Q: The target is a ribbon-helix-helix domain-containing protein from Limosilactobacillus fermentum: MTSRYITIRLPKDINTGMQSIANLTGLSKTDVIRIAVLTYLDKVKLDHYRTVTVGTSPNTRINVKITPLLDEILMDKAEQYATSINGLVIYALNQLQKQYSDRLE

The starting design is a 90-residue minibinder: MEEEDRFFFNFPKPRNPDEFLAVRAFRALMRALDVFDEESFRELFELRPELEEAYKNTSDPSVKFFMKFLLKWISRIERFVERYERRRRR

Modelled complex:
């Protein structure tokens, strides 16, 4: 089983939300991303997915170790929705951030 | 079922035995997803019986939903590992 590193480019609002969750939970940013992928992408059909195009000048870059399970999920959804892994991570983080906001209210 | 996809937890300050168990299982899960080896999987899978028992008996809905997601993720990893091992034998 072989892990690989990928670079994810995050818009400012997504990065801020991810950092807030990491601070609240004591998790690393990478662990927050892994939770988001497992929770929101490991299903037959994604809820309200809209294709996300990553701009040429992202606000924040993060290097993430992707293990074989997460890589399979990401690659499968990238093919299914004809989109990038980066866009999928942004979608998953947005979903996680929305869930946290709903629970804290 | 979509309502069960909602994820939430109260980390890093567990307050009772069910929350401590859930945190312990979650950390084992995160370690397995990072290290991704036989030892980390064994440590994670060994928690399943205790987690299943706590899931049945816990009265806190938030903890119960979190434990449900943990059990789902443990099963998902186990299924993936079993499929990977089958491929290696071919």

Where do they meet?

A: Mostly along the target's helices. Binder helix 2 covers target L27, I35 and L38, and binder D34 pairs with target R34 and K65. Helix 4 lies against target L38, L69 and the acidic D42 and E72, while helix 1 reaches target Q99 and Y100. Every structure and binding effect described here comes from computation, with nothing measured.

Q: Each design is compared with the reference, the best so far. What does the binder edit F36->W do?

A: It is predicted to improve binding, and this design becomes the reference. In the loop after helix 2, tryptophan keeps phenylalanine's contacts with target T67, P68 and L69 but leaves M1. Its broader ring may cover that largely nonpolar patch better. Helix 4 may contribute too: binder F69 now meets target L38, and binder K72 pairs with target D42, though binder D34 loses its salt bridge to target K65.

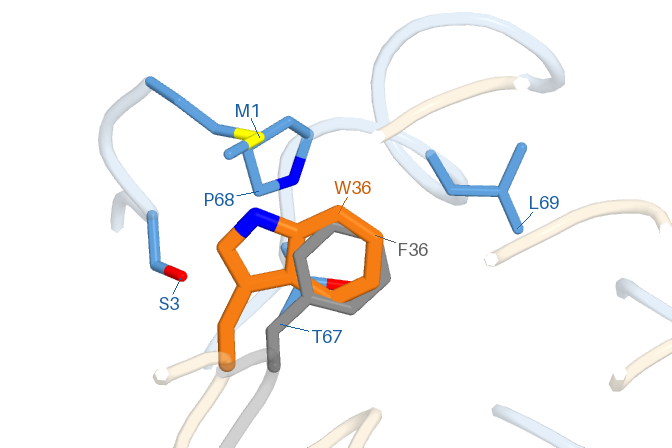
F36->W beside target M1, T67, P68 and L69, with the old side chain gray, the new one orange and target residues blue. Throughout, dashed lines are the polar contacts of just the one model drawn; a bond that most other predictions lack is treated as absent in the text.

Q: And V63->L, in helix 4?

A: Predicted binding is about the same, so the reference stays. Neither side chain holds a contact with the target, which probably leaves the extra carbon little to do.

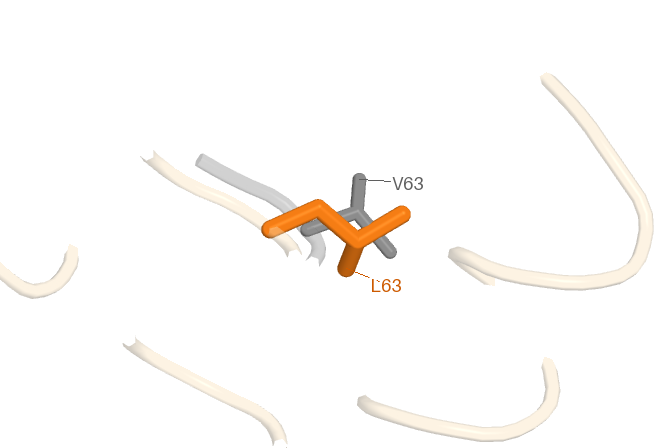
V63->L, with no target residue near enough to draw.

Q: What about L33->A, in helix 2?

A: The edit is computed to be unfavorable and is dropped. Leucine lightly touches target R34, L38 and T67, and alanine no longer reaches L38. The binder shifts, gaining helix 1 contacts but losing helix 4 contacts with target L38, D42 and L69. Leucine may therefore act as a spacer that seats the binder.

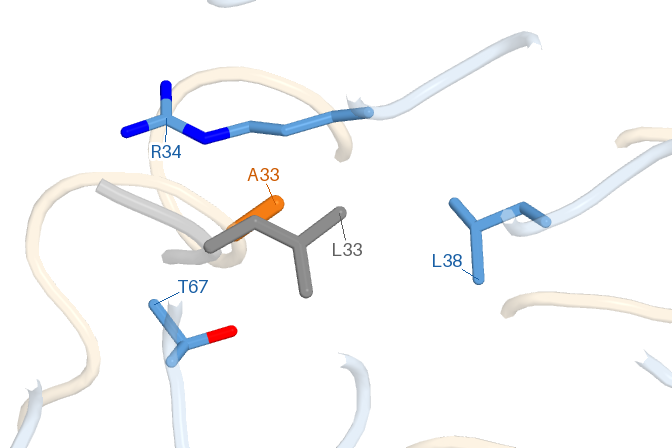
L33->A beside target R34, L38 and T67.

Q: How does D5->G, in helix 1, fare?

A: It is predicted to be tolerated, without displacing the reference. Aspartate rests against target R103, whereas glycine only grazes it, so that side-chain contact seems to be worth little.

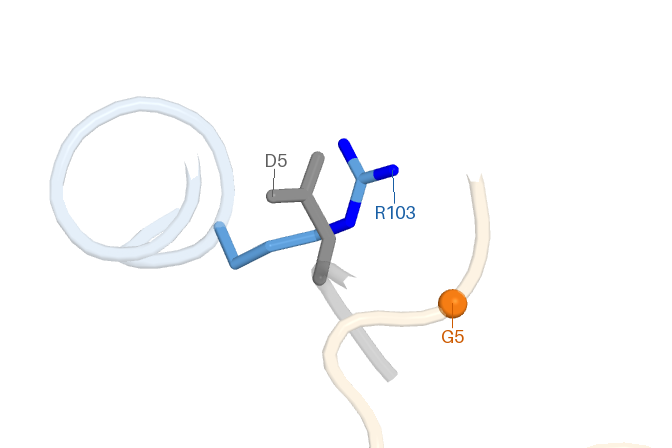
D5->G near target R103, with the old binder overlaid on the new pose.

Q: What happens with E4->I, F11->L and D34->L together?

A: They are computed to be neutral and are not kept. Binder residue 4, in helix 1, trades a faint contact with target Q99 for one with T39, and loop residue 11 stays clear of the target. In helix 2, leucine gives up aspartate's salt bridge to target R34 but lies against R34 and K65, whose long side chains offer nonpolar surface. The backbone hydrogen bond to K65 survives.

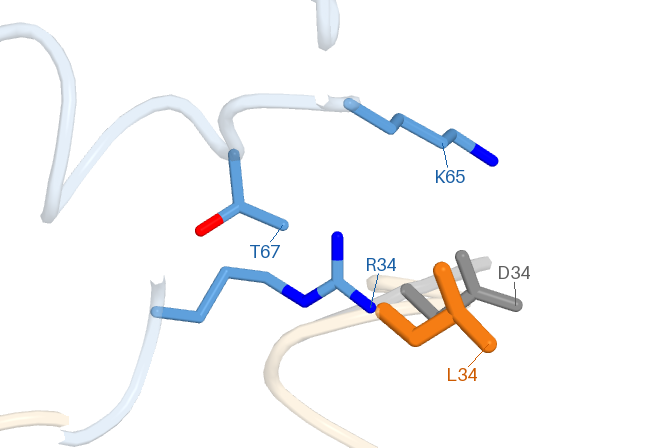
D34->L beside target R34, K65 and T67.

Q: And F9->W, in helix 1?

A: Predicted binding hardly changes, and the reference stands. Phenylalanine has no lasting target contact in the reference, while tryptophan reaches target R103. Aromatic rings often suit arginine, but this pairing brings no evident gain.

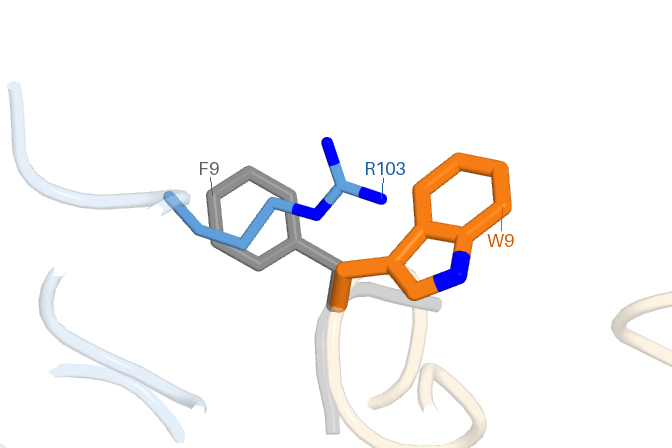
F9->W beside target R103.

Q: What does E2->S do?

A: It is predicted to be tolerated, with no gain to carry forward. At the start of helix 1, neither glutamate nor serine engages the target, so this charge appears dispensable.

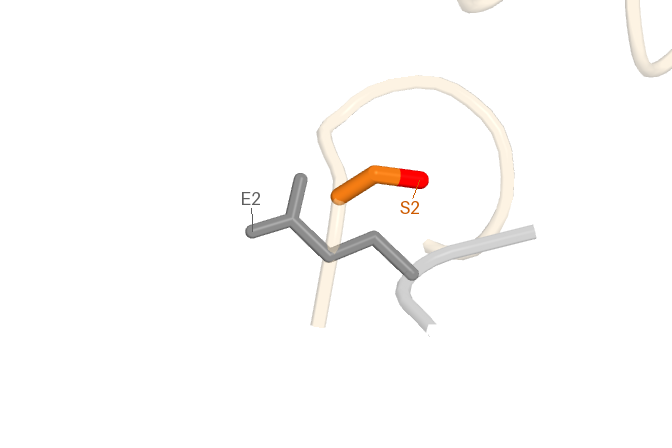
E2->S, with no target residue within drawing range.

Q: How about F11->V, D34->Y and F80->N?

A: The combination is computed to be neutral, so the reference remains. Binder residue 11 again makes no steady contact. Tyrosine at 34 behaves like leucine, losing the salt bridge but keeping the backbone bond to target K65. In helix 4, F80 covers target M1, P68, L69 and E72; asparagine touches L69 and hydrogen-bonds to E72. That bond, or new contacts such as binder L33 with target L38, may offset the lost ring.

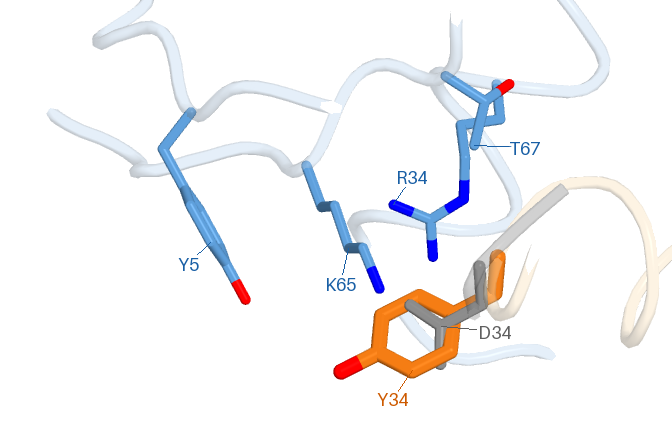
D34->Y among target Y5, R34, K65 and T67.

Q: What comes of R6->Y, F7->Y and L33->Q?

A: This design is predicted to impair binding and is set aside. In helix 1, residue 6 loses its slight contact with target R103, and residue 7 moves from grazing target I35 to lying against Q99. Glutamine at 33 hydrogen-bonds to target T67 and touches L70, but no longer meets L38. Binder K72 also loses its salt bridge to target D42. Both losses echo L33->A, making position 33 a suspect, though the three edits cannot be separated.

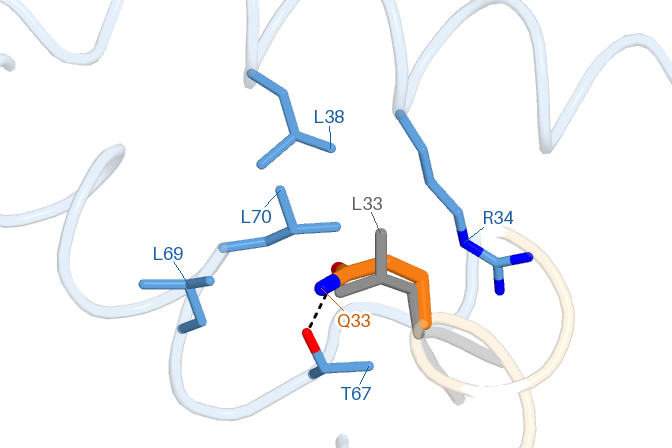
L33->Q among target R34, L38, T67, L69 and L70.

Q: And F7->Y, F9->W and V35->I?

A: Together they are predicted to be tolerated, but they do not replace the reference. Binder Y7 reaches target R103, and W9 now lies against target I35, L96 and Y100. Residue 35, in helix 2, only brushes target K65 either way. Since W9 finds different partners here than on its own, helix 1 may have several comparable ways to sit.

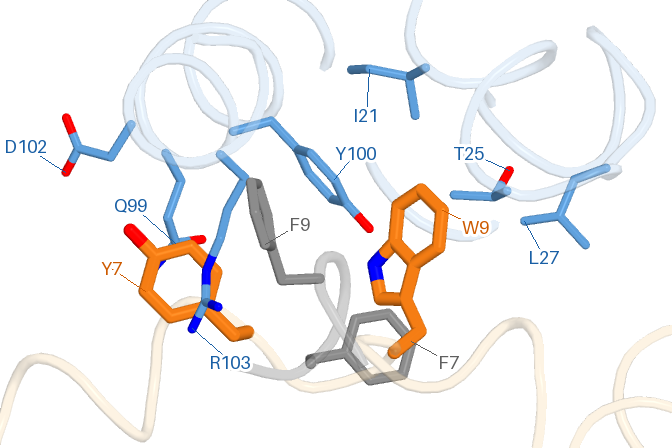
F9->W and F7->Y near target T25, L27, Q99, Y100 and R103, with the old binder overlaid on the new pose.

Q: What is the effect of K72->R, in helix 4?

A: Computed binding stays level, and lysine is retained. Arginine keeps the positive charge, yet loses the salt bridge to target D42 and only skims T39. Binder R76, already paired with D42, makes closer contact with it, which may compensate.

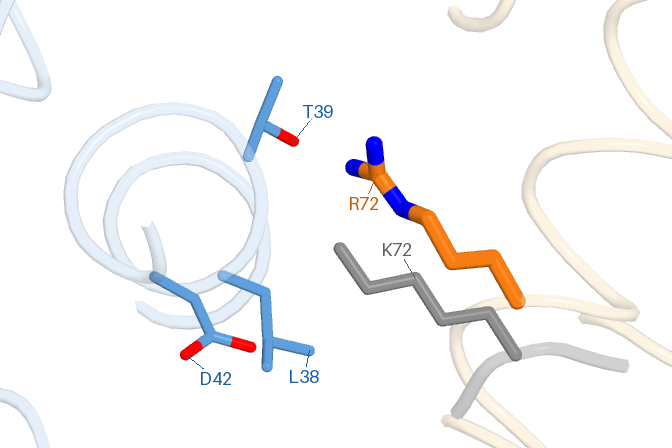
K72->R beside target L38, T39 and D42.

Q: What about F8->W, in helix 1?

A: It is computed to be neutral and is not adopted. Phenylalanine touches target I35 and L96, while tryptophan keeps only I35, and binder F11 gains target T25. Either ring seems acceptable on this hydrophobic surface.

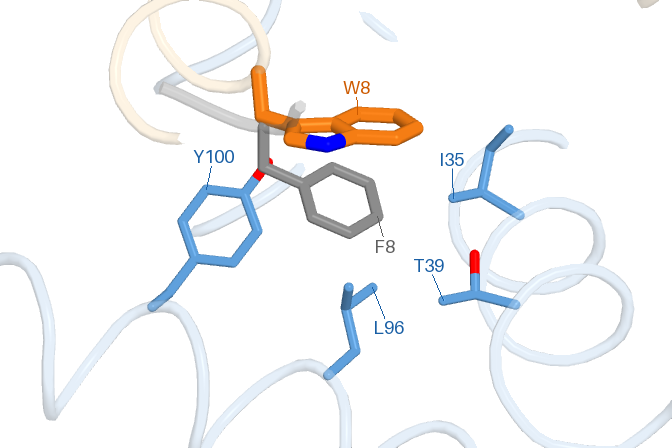
F8->W near target I35, T39, L96 and Y100.

Q: How do F8->M, R76->N and F80->Y turn out?

A: The set is predicted to be damaging, and the reference holds. Methionine at 8 loses target I35 and L96. In helix 4, the short, neutral asparagine at 76 loses arginine's salt bridge to target D42, and tyrosine at 80 keeps P68 and L69 but not M1 or E72. An earlier design tolerates asparagine at 80, so positions 8 and 76 look the likelier causes, though neither edit is tested alone.

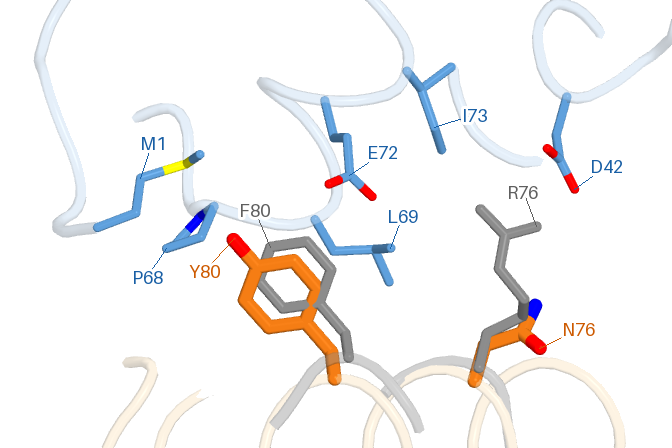
F80->Y and R76->N near target M1, D42, P68, L69, E72 and I73.

Q: And F11->L by itself?

A: Predicted binding is essentially unchanged, so the edit is left out. Leucine reaches from the loop to target L27, which phenylalanine does not steadily touch, and binder F9 gains target L24. These added hydrophobic contacts bring no clear benefit.

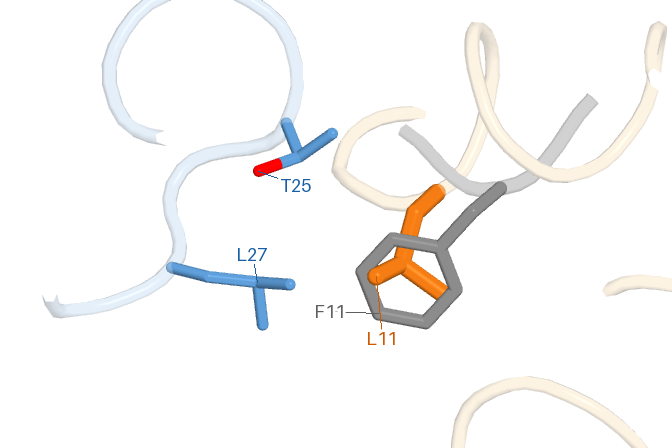
F11->L beside target T25 and L27.

Q: What do F9->R, N10->I and Y84->E do?

A: They are predicted to be advantageous, and all three enter the new reference. Binder residues 9 and 10, in helix 1, have no steady target contact before or after. At 84, in helix 4, glutamate still touches target M1 but lacks tyrosine's hydrogen bond to its backbone. These contacts do not explain the gain. Binder F8 and F11 newly meet target T25, so helix 1 and its loop may settle better, but no single edit can be credited.

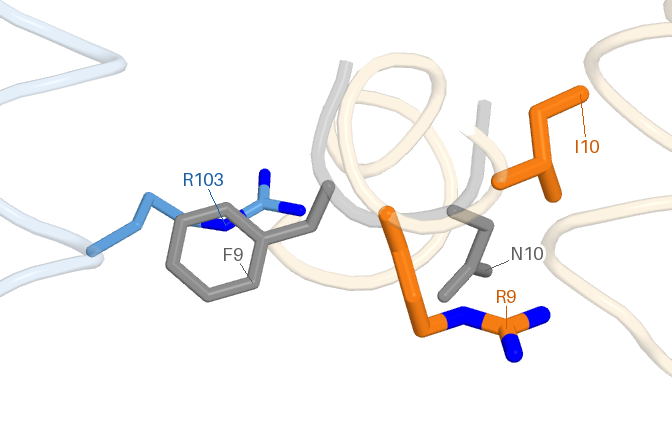
F9->R and N10->I near target R103.

Q: What about F69->K, in helix 4?

A: The edit is predicted to be tolerated, and the reference is unchanged. Phenylalanine lies against target L38, whereas lysine finds no lasting partner. Binder L33 also loses its backbone bond to target T67, and binder F11 leaves target L27. The contacts do not show why these losses cost so little.

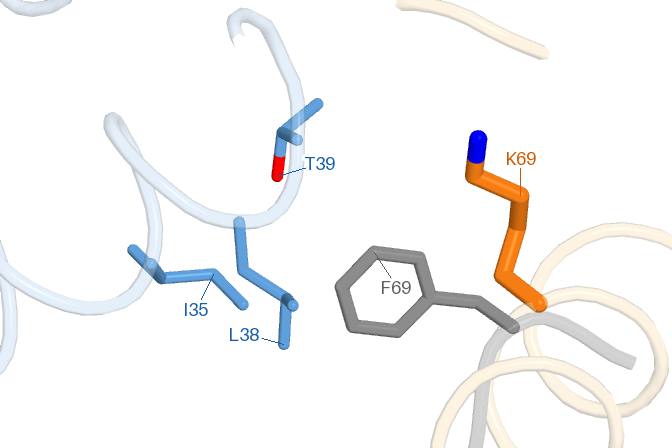
F69->K near target I35, L38 and T39.

Q: Which design is best overall?

A: The one carrying F36->W, F9->R, N10->I and Y84->E, which has a confidently modelled interface and is predicted to bind better than the start: MEEEDRFFRIFPKPRNPDEFLAVRAFRALMRALDVWDEESFRELFELRPELEEAYKNTSDPSVKFFMKFLLKWISRIERFVEREERRRRR

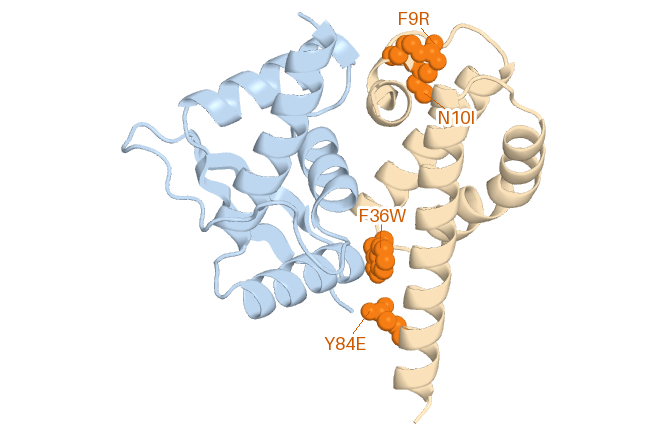
The final complex, with the target pale blue, the binder pale orange and side chains that differ from the start as orange spheres.

Q: What does this target want from a binder?

A: The predictions favor hydrophobic cover with positive charge alongside it. Tryptophan is preferred to phenylalanine at binder position 36, over target T67, P68 and L69. Leucine at 33, beside target L38, appears to seat the binder, and an aromatic at 8 suits the patch around target I35 and L96. Binder F26 against target L27 and I35, and W73 against target L38 and L69, add cover, though neither is varied. Binder K72 and R76 meet target D42, and R83 meets target E72.

Binder position 34 keeps its backbone bond to target K65 with aspartate, leucine or tyrosine, and positions 2, 5, 11, 63 and 69 accept the substitutions tried. The predictions argue against shrinking L33 and, less firmly, against making it polar or removing the ring at 8 together with the charge at 76. Extra contacts around helix 1 do not reliably improve predicted binding.